Shaping a nanobody against a tetratricopeptide repeat protein

The target is a tetratricopeptide repeat protein from a Planctomycetota bacterium. The site spans several helices and adjoining loops, mixing nonpolar and aromatic side chains with histidines and acids.

Target sequence: MPTIDEIQDLLRKEPGDVFLNYSLAMVQKKEGLDDEALASFDRCIELEPDYIAAWFHKGMFLAALGETEKAKAVLEAGIERARGCGDEHALGEMSEFLATLHA

Starting nanobody: QVQLVESGGGSVQAGGSLRLSCAASGSTSSIFAMGWFRQAPGKEREGVAALYVRYGLTYYANSVKGRFTVSLDNAKNTVYLQMNSLKPEDTALYYCAAGSRPRYLGIDESDFDYWGQGTQVTVSA

Folding the sequences together gives this model.
């Protein structure tokens, strides 16, 4: 797993790179930096609203944090983005996870 | 459009080392990530290591971290997997994979569009 420092070094050169912001969010989540991870997912979504992975992982992370209603809202929005851009794989994965939150 | 050919598999005793190679040809400029997957008998295929070409970022499965190293020779379009301190549990068919568009961080099979035919690694106790 890359370190936060490695990713931040790359981001200093390309702060608007959606993959680097997404990578930062994922590592921050793993390291227990919850607020920072959520902010980094939000930056991904702001930079590229059709970056479906950011919606999916933000939603799953919110659910893991016990923020179930926020998780549902994020997943529903991500499903609409996936449908709009024709990403049937991501749509299916998010729909399946969302269903577990309604049960 | 991308063809992947693995080599370097074989049989070794536990504690030994092997180096796998994967040569990429075709439309290689579109490759975003190259990685290694493995499938042991009776198990699902799992991600082993990945390298994100543009960034030089590497990812490893927890079971191989510290023992395996993925690297790239850009001039040869060849990715390597150096496997040290091999265990019987590492016995598997090893696949090289390449992807042009990531959707997940780490080694998610759905991000990889091109696959080699696999090379067998057998580690005896």
């Amino acid at each position: 797993m890359p370190t936060i420092d490695e990713i931040q070094d790359l981001l200093r050169k390309e702060p608007g790179d959606v993959f680097l912001n997404y990578s930062l969010a994922m590592v921050q989540k793993k390291e227990g930096l919850d607020d920072e991870a959520l902010a980094s997912f939000d930056r991904c979504i702001e930079l590229e609203p059709d970056y479906i992975a950011a919606w999916f992982h933000k939603g799953m992370f919110l659910a893991a944090l016990g923020e179930t209603e926020k998780a549902k809202a994020v997943l529903e929005a991500g499903i609409e983005r996936a449908r709009g851009c024709g990403d049937e794989h991501a749509l299916g994965e998010m729909s399946e996870f969302l269903a577990t939150l309604h049960a | 459009q991308v063809q992947l050919v693995e080599s370097g598999g074989g049989s070794v005793q536990a504690g030994g080392s092997l180096r796998l190679s994967c040569a990429a040809s075709g439309s290689t400029s579109s490759i975003f990530a190259m990685g290694w997957f493995r499938q042991a008998p009776g198990k699902e295929r799992e991600g082993v290591a990945a390298l994100y070409v543009r960034y030089g970022l590497t990812y490893y499965a927890n079971s191989v971290k510290g023992r395996f190293t993925v690297s790239l020779d850009n001039a040869k379009n060849t990715v390597y997997l150096q496997m040290n301190s091999l265990k019987p549990e590492d016995t598997a068919l090893y696949y090289c994979a390449a992807g042009s568009r990531p959707r997940y961080l780490g080694i998610d099979e759905s991000d990889f569009d091109y696959w080699g035919q696999g090379t067998q690694v057998t580690v005896s106790a």

Numbering runs sequentially along each chain, not by an antibody scheme. All structures and binding effects here are computed, not measured. Each variant makes one replacement in the incumbent, the best design so far, and is compared with it.

1. Binder Y55, in CDR2, hydrogen-bonds to target D17 and lies against D17, F19 and L20. Should Y55L be avoided? Prediction: Yes, binding drops sharply. The variant cannot be placed reliably on the target, perhaps because leucine offers neither the ring nor the hydroxyl.

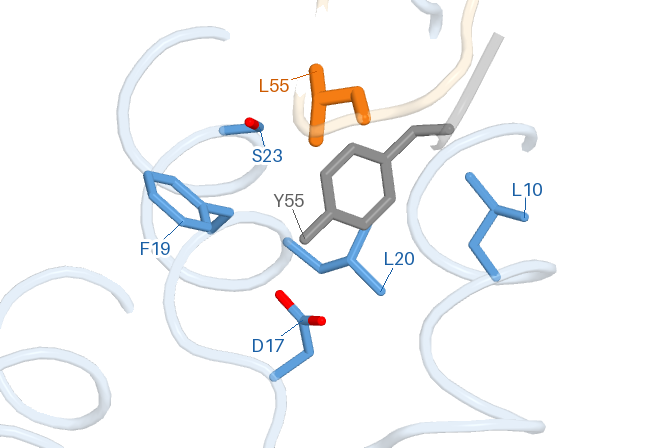
Y55L near target D17, F19 and L20, with the old side chain gray, the new one orange and target residues blue. Only one of the repeated predictions is pictured each time, with dashes for its possible hydrogen bonds; only those that persist from model to model count as bonds in the text.

2. Binder P102, in CDR3, touches target F19. Is P102I a gain, a loss or neutral for binding? Prediction: A gain, and it becomes the incumbent. Isoleucine reaches target Y22 as well as F19, and the backbone of binder R103 gains a hydrogen bond to target H57. The branched nonpolar chain probably fits these rings better.

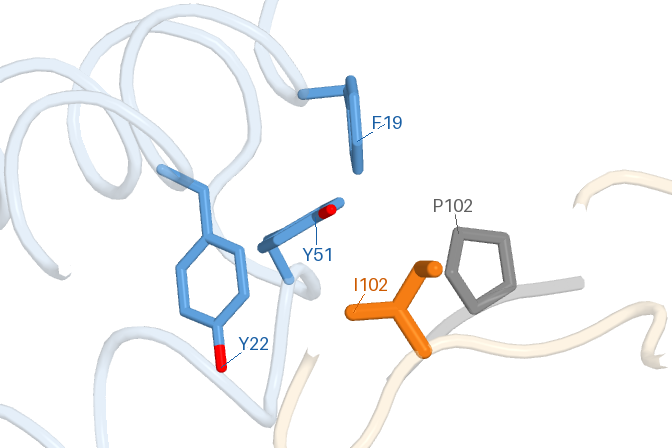
P102I beside target F19, Y22 and Y51.

3. Binder Y104, in CDR3, rests against target F56, H57 and E93 and hydrogen-bonds to E93. Is Y104H favourable or unfavourable for binding? Prediction: Strongly favourable, and it is carried forward. Histidine keeps the F56 contact and hydrogen-bonds to both H57 and E93, suggesting that a compact polar ring suits this spot. Binder R103 trades its hydrogen bond to target H89 for a salt bridge with D87.

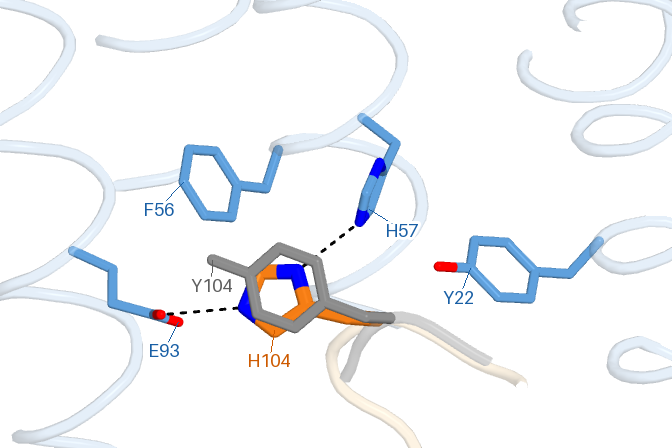
Y104H among target Y22, F56, H57 and E93.

4. Binder L105, in CDR3, contacts target F19, Y22, S23 and M26. Does L105Y improve complementarity? Prediction: Yes, binding improves, and the replacement is kept. Tyrosine retains those contacts, reaches target M1 and P2, and hydrogen-bonds to S23, probably filling the space more fully. Elsewhere, binder L57 gains contact with target I7, while binder R103 loses its salt bridge.

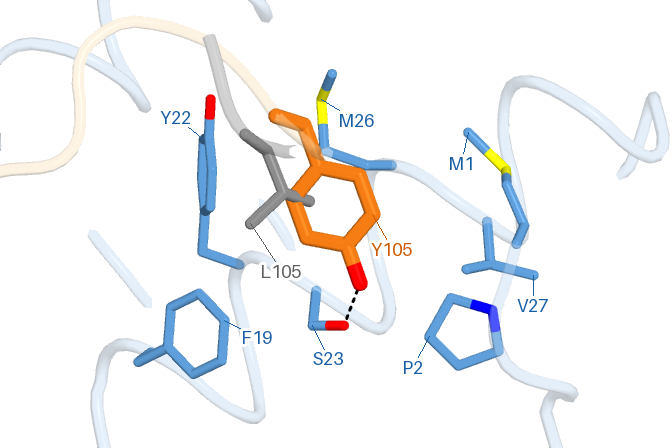
L105Y with target M1, P2, F19, Y22, S23 and M26.

5. Binder I102 sits against target F19 and Y22. Should I102Y be avoided? Prediction: Yes, binding falls steeply, so isoleucine stays. Tyrosine touches only F19. Proline does too, so the missing Y22 contact may be only part of the cost; the ring may also be too bulky here.

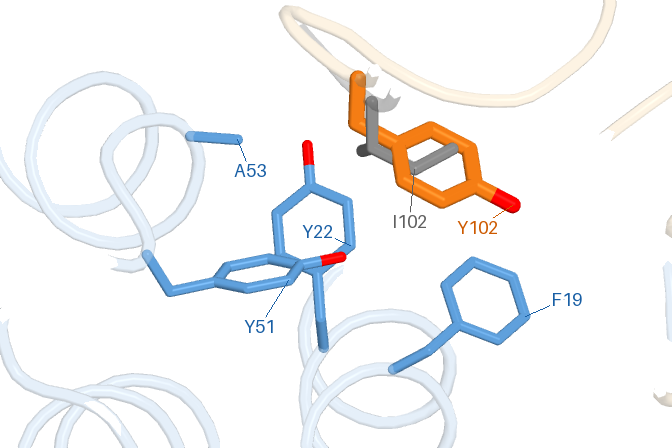
I102Y near target F19, Y22, Y51 and A53.

6. Binder Y55 meets target D17, F19 and L20, with a hydrogen bond to D17. Is Y55F a gain, a loss or neutral? Prediction: A large loss. Phenylalanine keeps F19 and L20 but leaves D17 for target P2, I7, L10 and S23, and binder H104 loses contact with target F56. The hydroxyl seems to hold the ring in place, and extra packing does not make up for it.

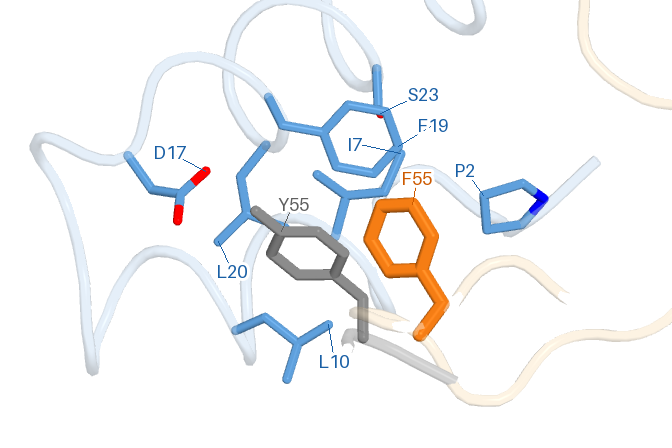
Y55F amid target P2, I7, L10, D17, F19, L20 and S23.

7. Binder Y59, in CDR2, leans on target M1. Is Y59F favourable or unfavourable? Prediction: Neither; binding looks about the same, and the incumbent keeps tyrosine. Phenylalanine touches target M1 and P2, while binder Y105 exchanges target P2 for V27. This hydroxyl appears dispensable.

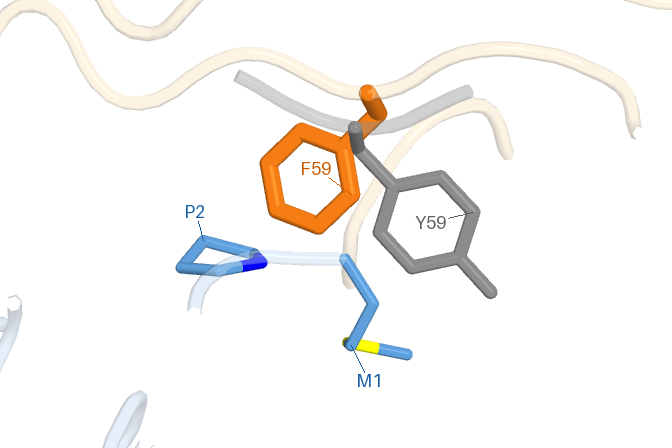
Y59F beside target M1 and P2.

8. Binder Y59 has target M1 as its only partner. Does Y59R improve complementarity? Prediction: No, binding worsens greatly. Arginine still touches M1, but binder L57 loses target I7, and a renewed salt bridge from binder R103 to target D87 does not compensate. A flexible, charged chain probably covers this nonpolar patch less well than a ring.

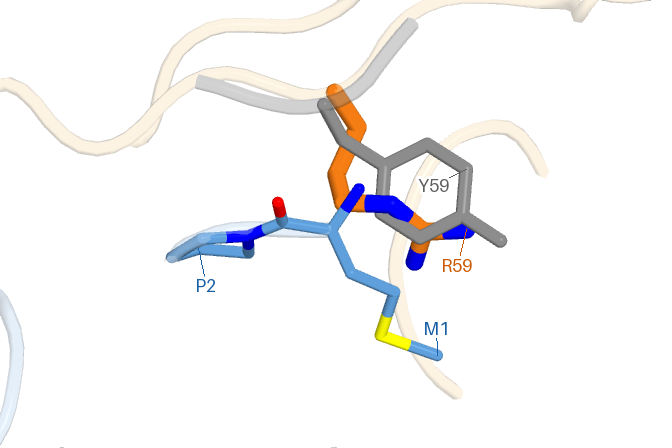
Y59R beside target M1 and P2.

9. Binder Y105 contacts target M1, P2, F19, Y22, S23 and M26 and hydrogen-bonds to S23. Should Y105R be avoided? Prediction: Yes, binding is much weaker. No dependable arrangement of the complex emerges. A likely cause is the charge placed in largely nonpolar surroundings, which accept both leucine and tyrosine.

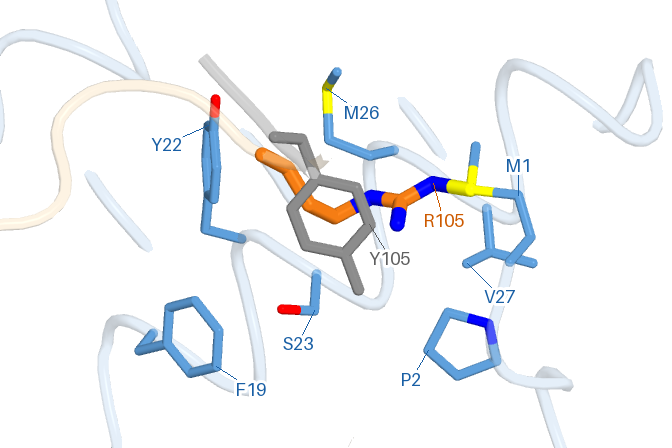
Y105R with target M1, P2, F19, Y22, S23 and M26.

10. Binder F32, in CDR1, lies against target F19. Is F32G a gain, a loss or neutral? Prediction: A heavy loss. Glycine makes no lasting contact with the target, and the interface rearranges: binder Y59 moves from target M1 to P2 and S23, and binder I102 leaves target Y22. The phenylalanine may both cover F19 and brace the neighbouring loops.

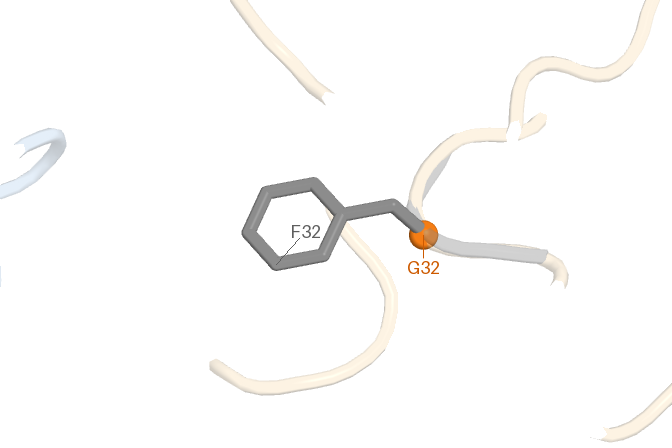
F32G, with the old binder laid onto the new pose.

11. Binder H104 touches target F56 and H57, hydrogen-bonds to H57 and E93, and bonds to Y22 through its backbone. Is H104F favourable or unfavourable? Prediction: Strongly unfavourable. Only the F56 contact remains, and binder Y105 loses its hydrogen bond to target S23. A wholly nonpolar ring probably leaves H57 and E93 without a suitable partner.

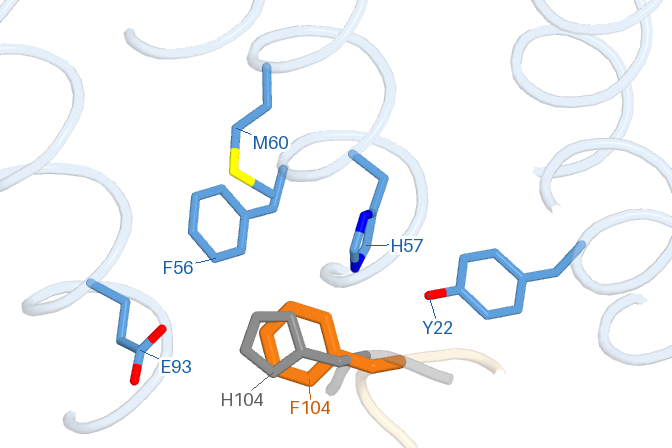
H104F among target Y22, F56, H57, M60 and E93.

12. Binder Y55 rests on target F19 and L20 while hydrogen-bonding to D17. Does Y55V improve complementarity? Prediction: No, binding is far worse. As with leucine, the binder's placement is uncertain. Valine is short and has no hydroxyl, and every replacement tried here removes the group that bonds to D17.

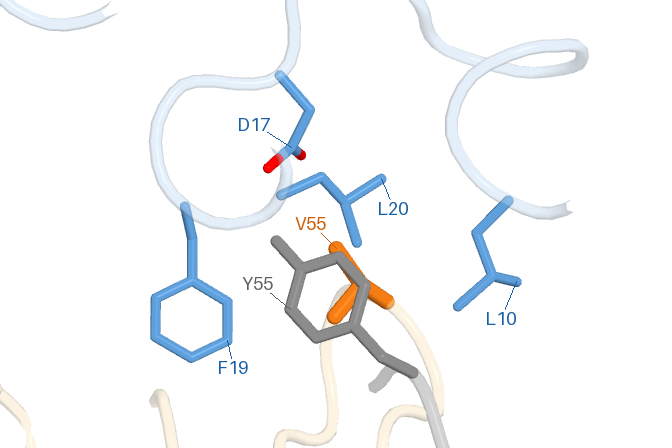
Y55V near target L10, D17, F19 and L20.

13. Binder Y59 covers target M1. Should Y59E be avoided? Prediction: Yes, binding drops a long way. Glutamate only grazes target M1 and P2, and binder L57 again loses target I7. Since either charge fares badly and phenylalanine is tolerated, the ring seems to be what matters.

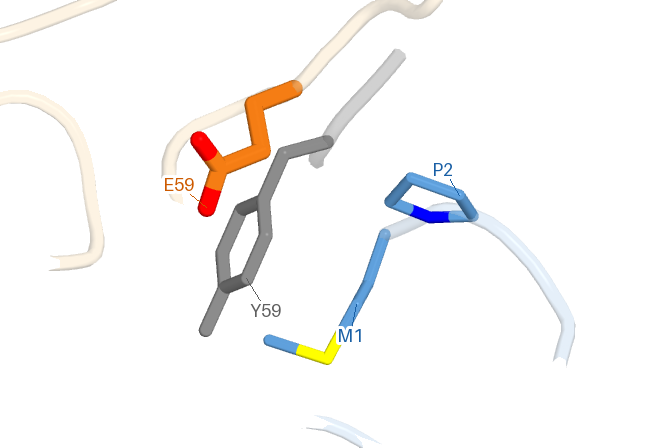
Y59E beside target M1 and P2.

14. Binder H104 hydrogen-bonds to target Y22, H57 and E93 and packs against F56 and H57. Is H104N a gain, a loss or neutral? Prediction: A loss, though milder than with phenylalanine. Asparagine preserves the backbone bond to Y22 and the bond to H57, but gives up E93 and the packing. A small polar group apparently does only part of histidine's job.

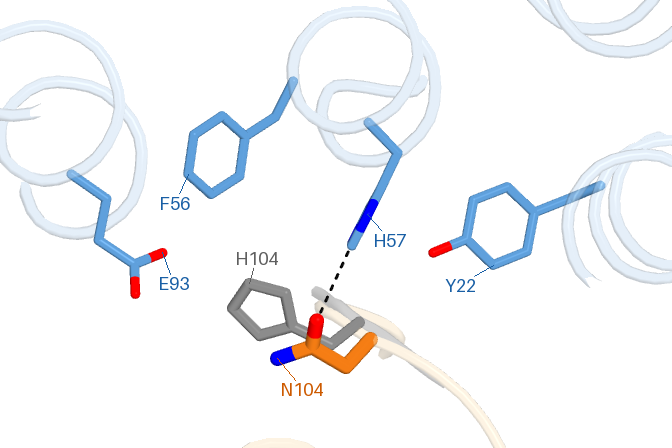
H104N among target Y22, F56, H57 and E93.

15. Binder H104 sets its ring against target F56 while bonding to H57 and E93. Is H104W favourable or unfavourable? Prediction: Very unfavourable. Tryptophan contacts target A53, F56, H89 and A90 but makes none of histidine's hydrogen bonds. Binder L57, I102 and R103 all lose packing, suggesting that the large ring disturbs the wider fit.

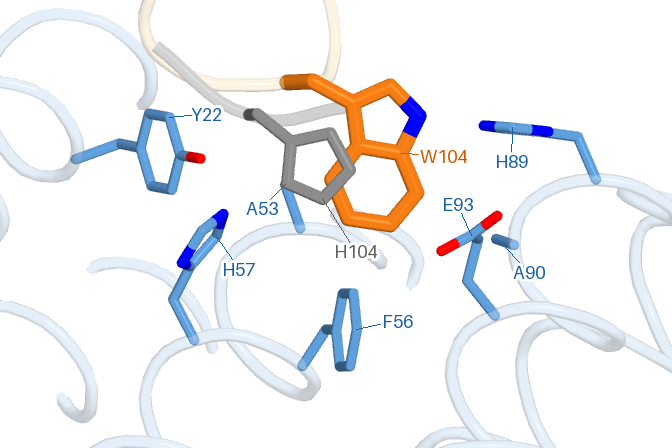
H104W with target A53, F56, H57, H89, A90 and E93.

16. Binder R103, in CDR3, touches and hydrogen-bonds to target H89, and its backbone bonds to H57. Does R103D improve complementarity? Prediction: No, binding worsens. Aspartate keeps both hydrogen bonds but loses the packing against H89 and sits close to target D87 and E93, where like charges probably repel.

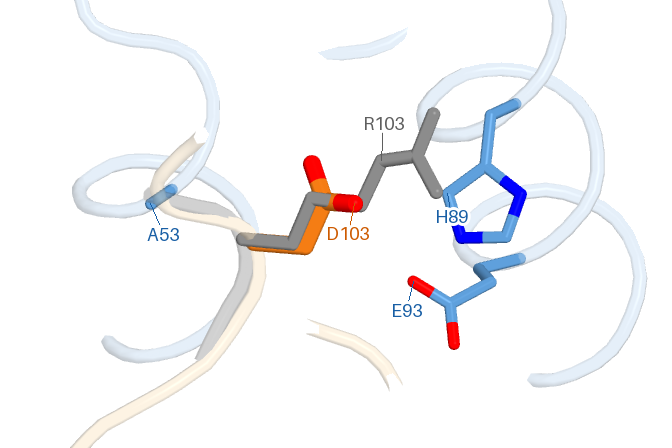
R103D near target A53, H89 and E93.

The best design carries P102I, Y104H and L105Y, all in CDR3. It is predicted to bind far better than the starting nanobody, with a confidently modelled interface.

Final nanobody: QVQLVESGGGSVQAGGSLRLSCAASGSTSSIFAMGWFRQAPGKEREGVAALYVRYGLTYYANSVKGRFTVSLDNAKNTVYLQMNSLKPEDTALYYCAAGSRIRHYGIDESDFDYWGQGTQVTVSA

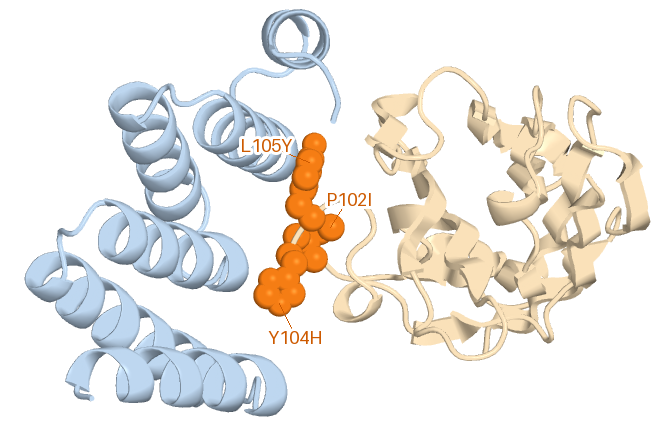
The whole final complex, with the target pale blue, the binder pale orange and side chains that differ from the start as orange spheres.

What does this target want from a binder? The predictions favour enclosing target F19 with binder F32, Y52, Y55, I102 and Y105. Position 55 does best with tyrosine, whose hydroxyl reaches target D17; position 102 with a branched nonpolar chain against target F19 and Y22; and position 105 with a tyrosine that packs broadly and bonds to target S23. At 104 they favour histidine, which combines packing on target F56 with hydrogen bonds to H57 and E93. Position 59 wants an aromatic ring over target M1, with or without a hydroxyl.

The predictions weigh against charge at 59, arginine at 105, an acid at 103, tyrosine at 102, larger rings at 104, and removing either the ring at 32 or the hydroxyl at 55. Added contacts are no assurance of better predicted binding when they come at the expense of well-placed hydrogen bonds.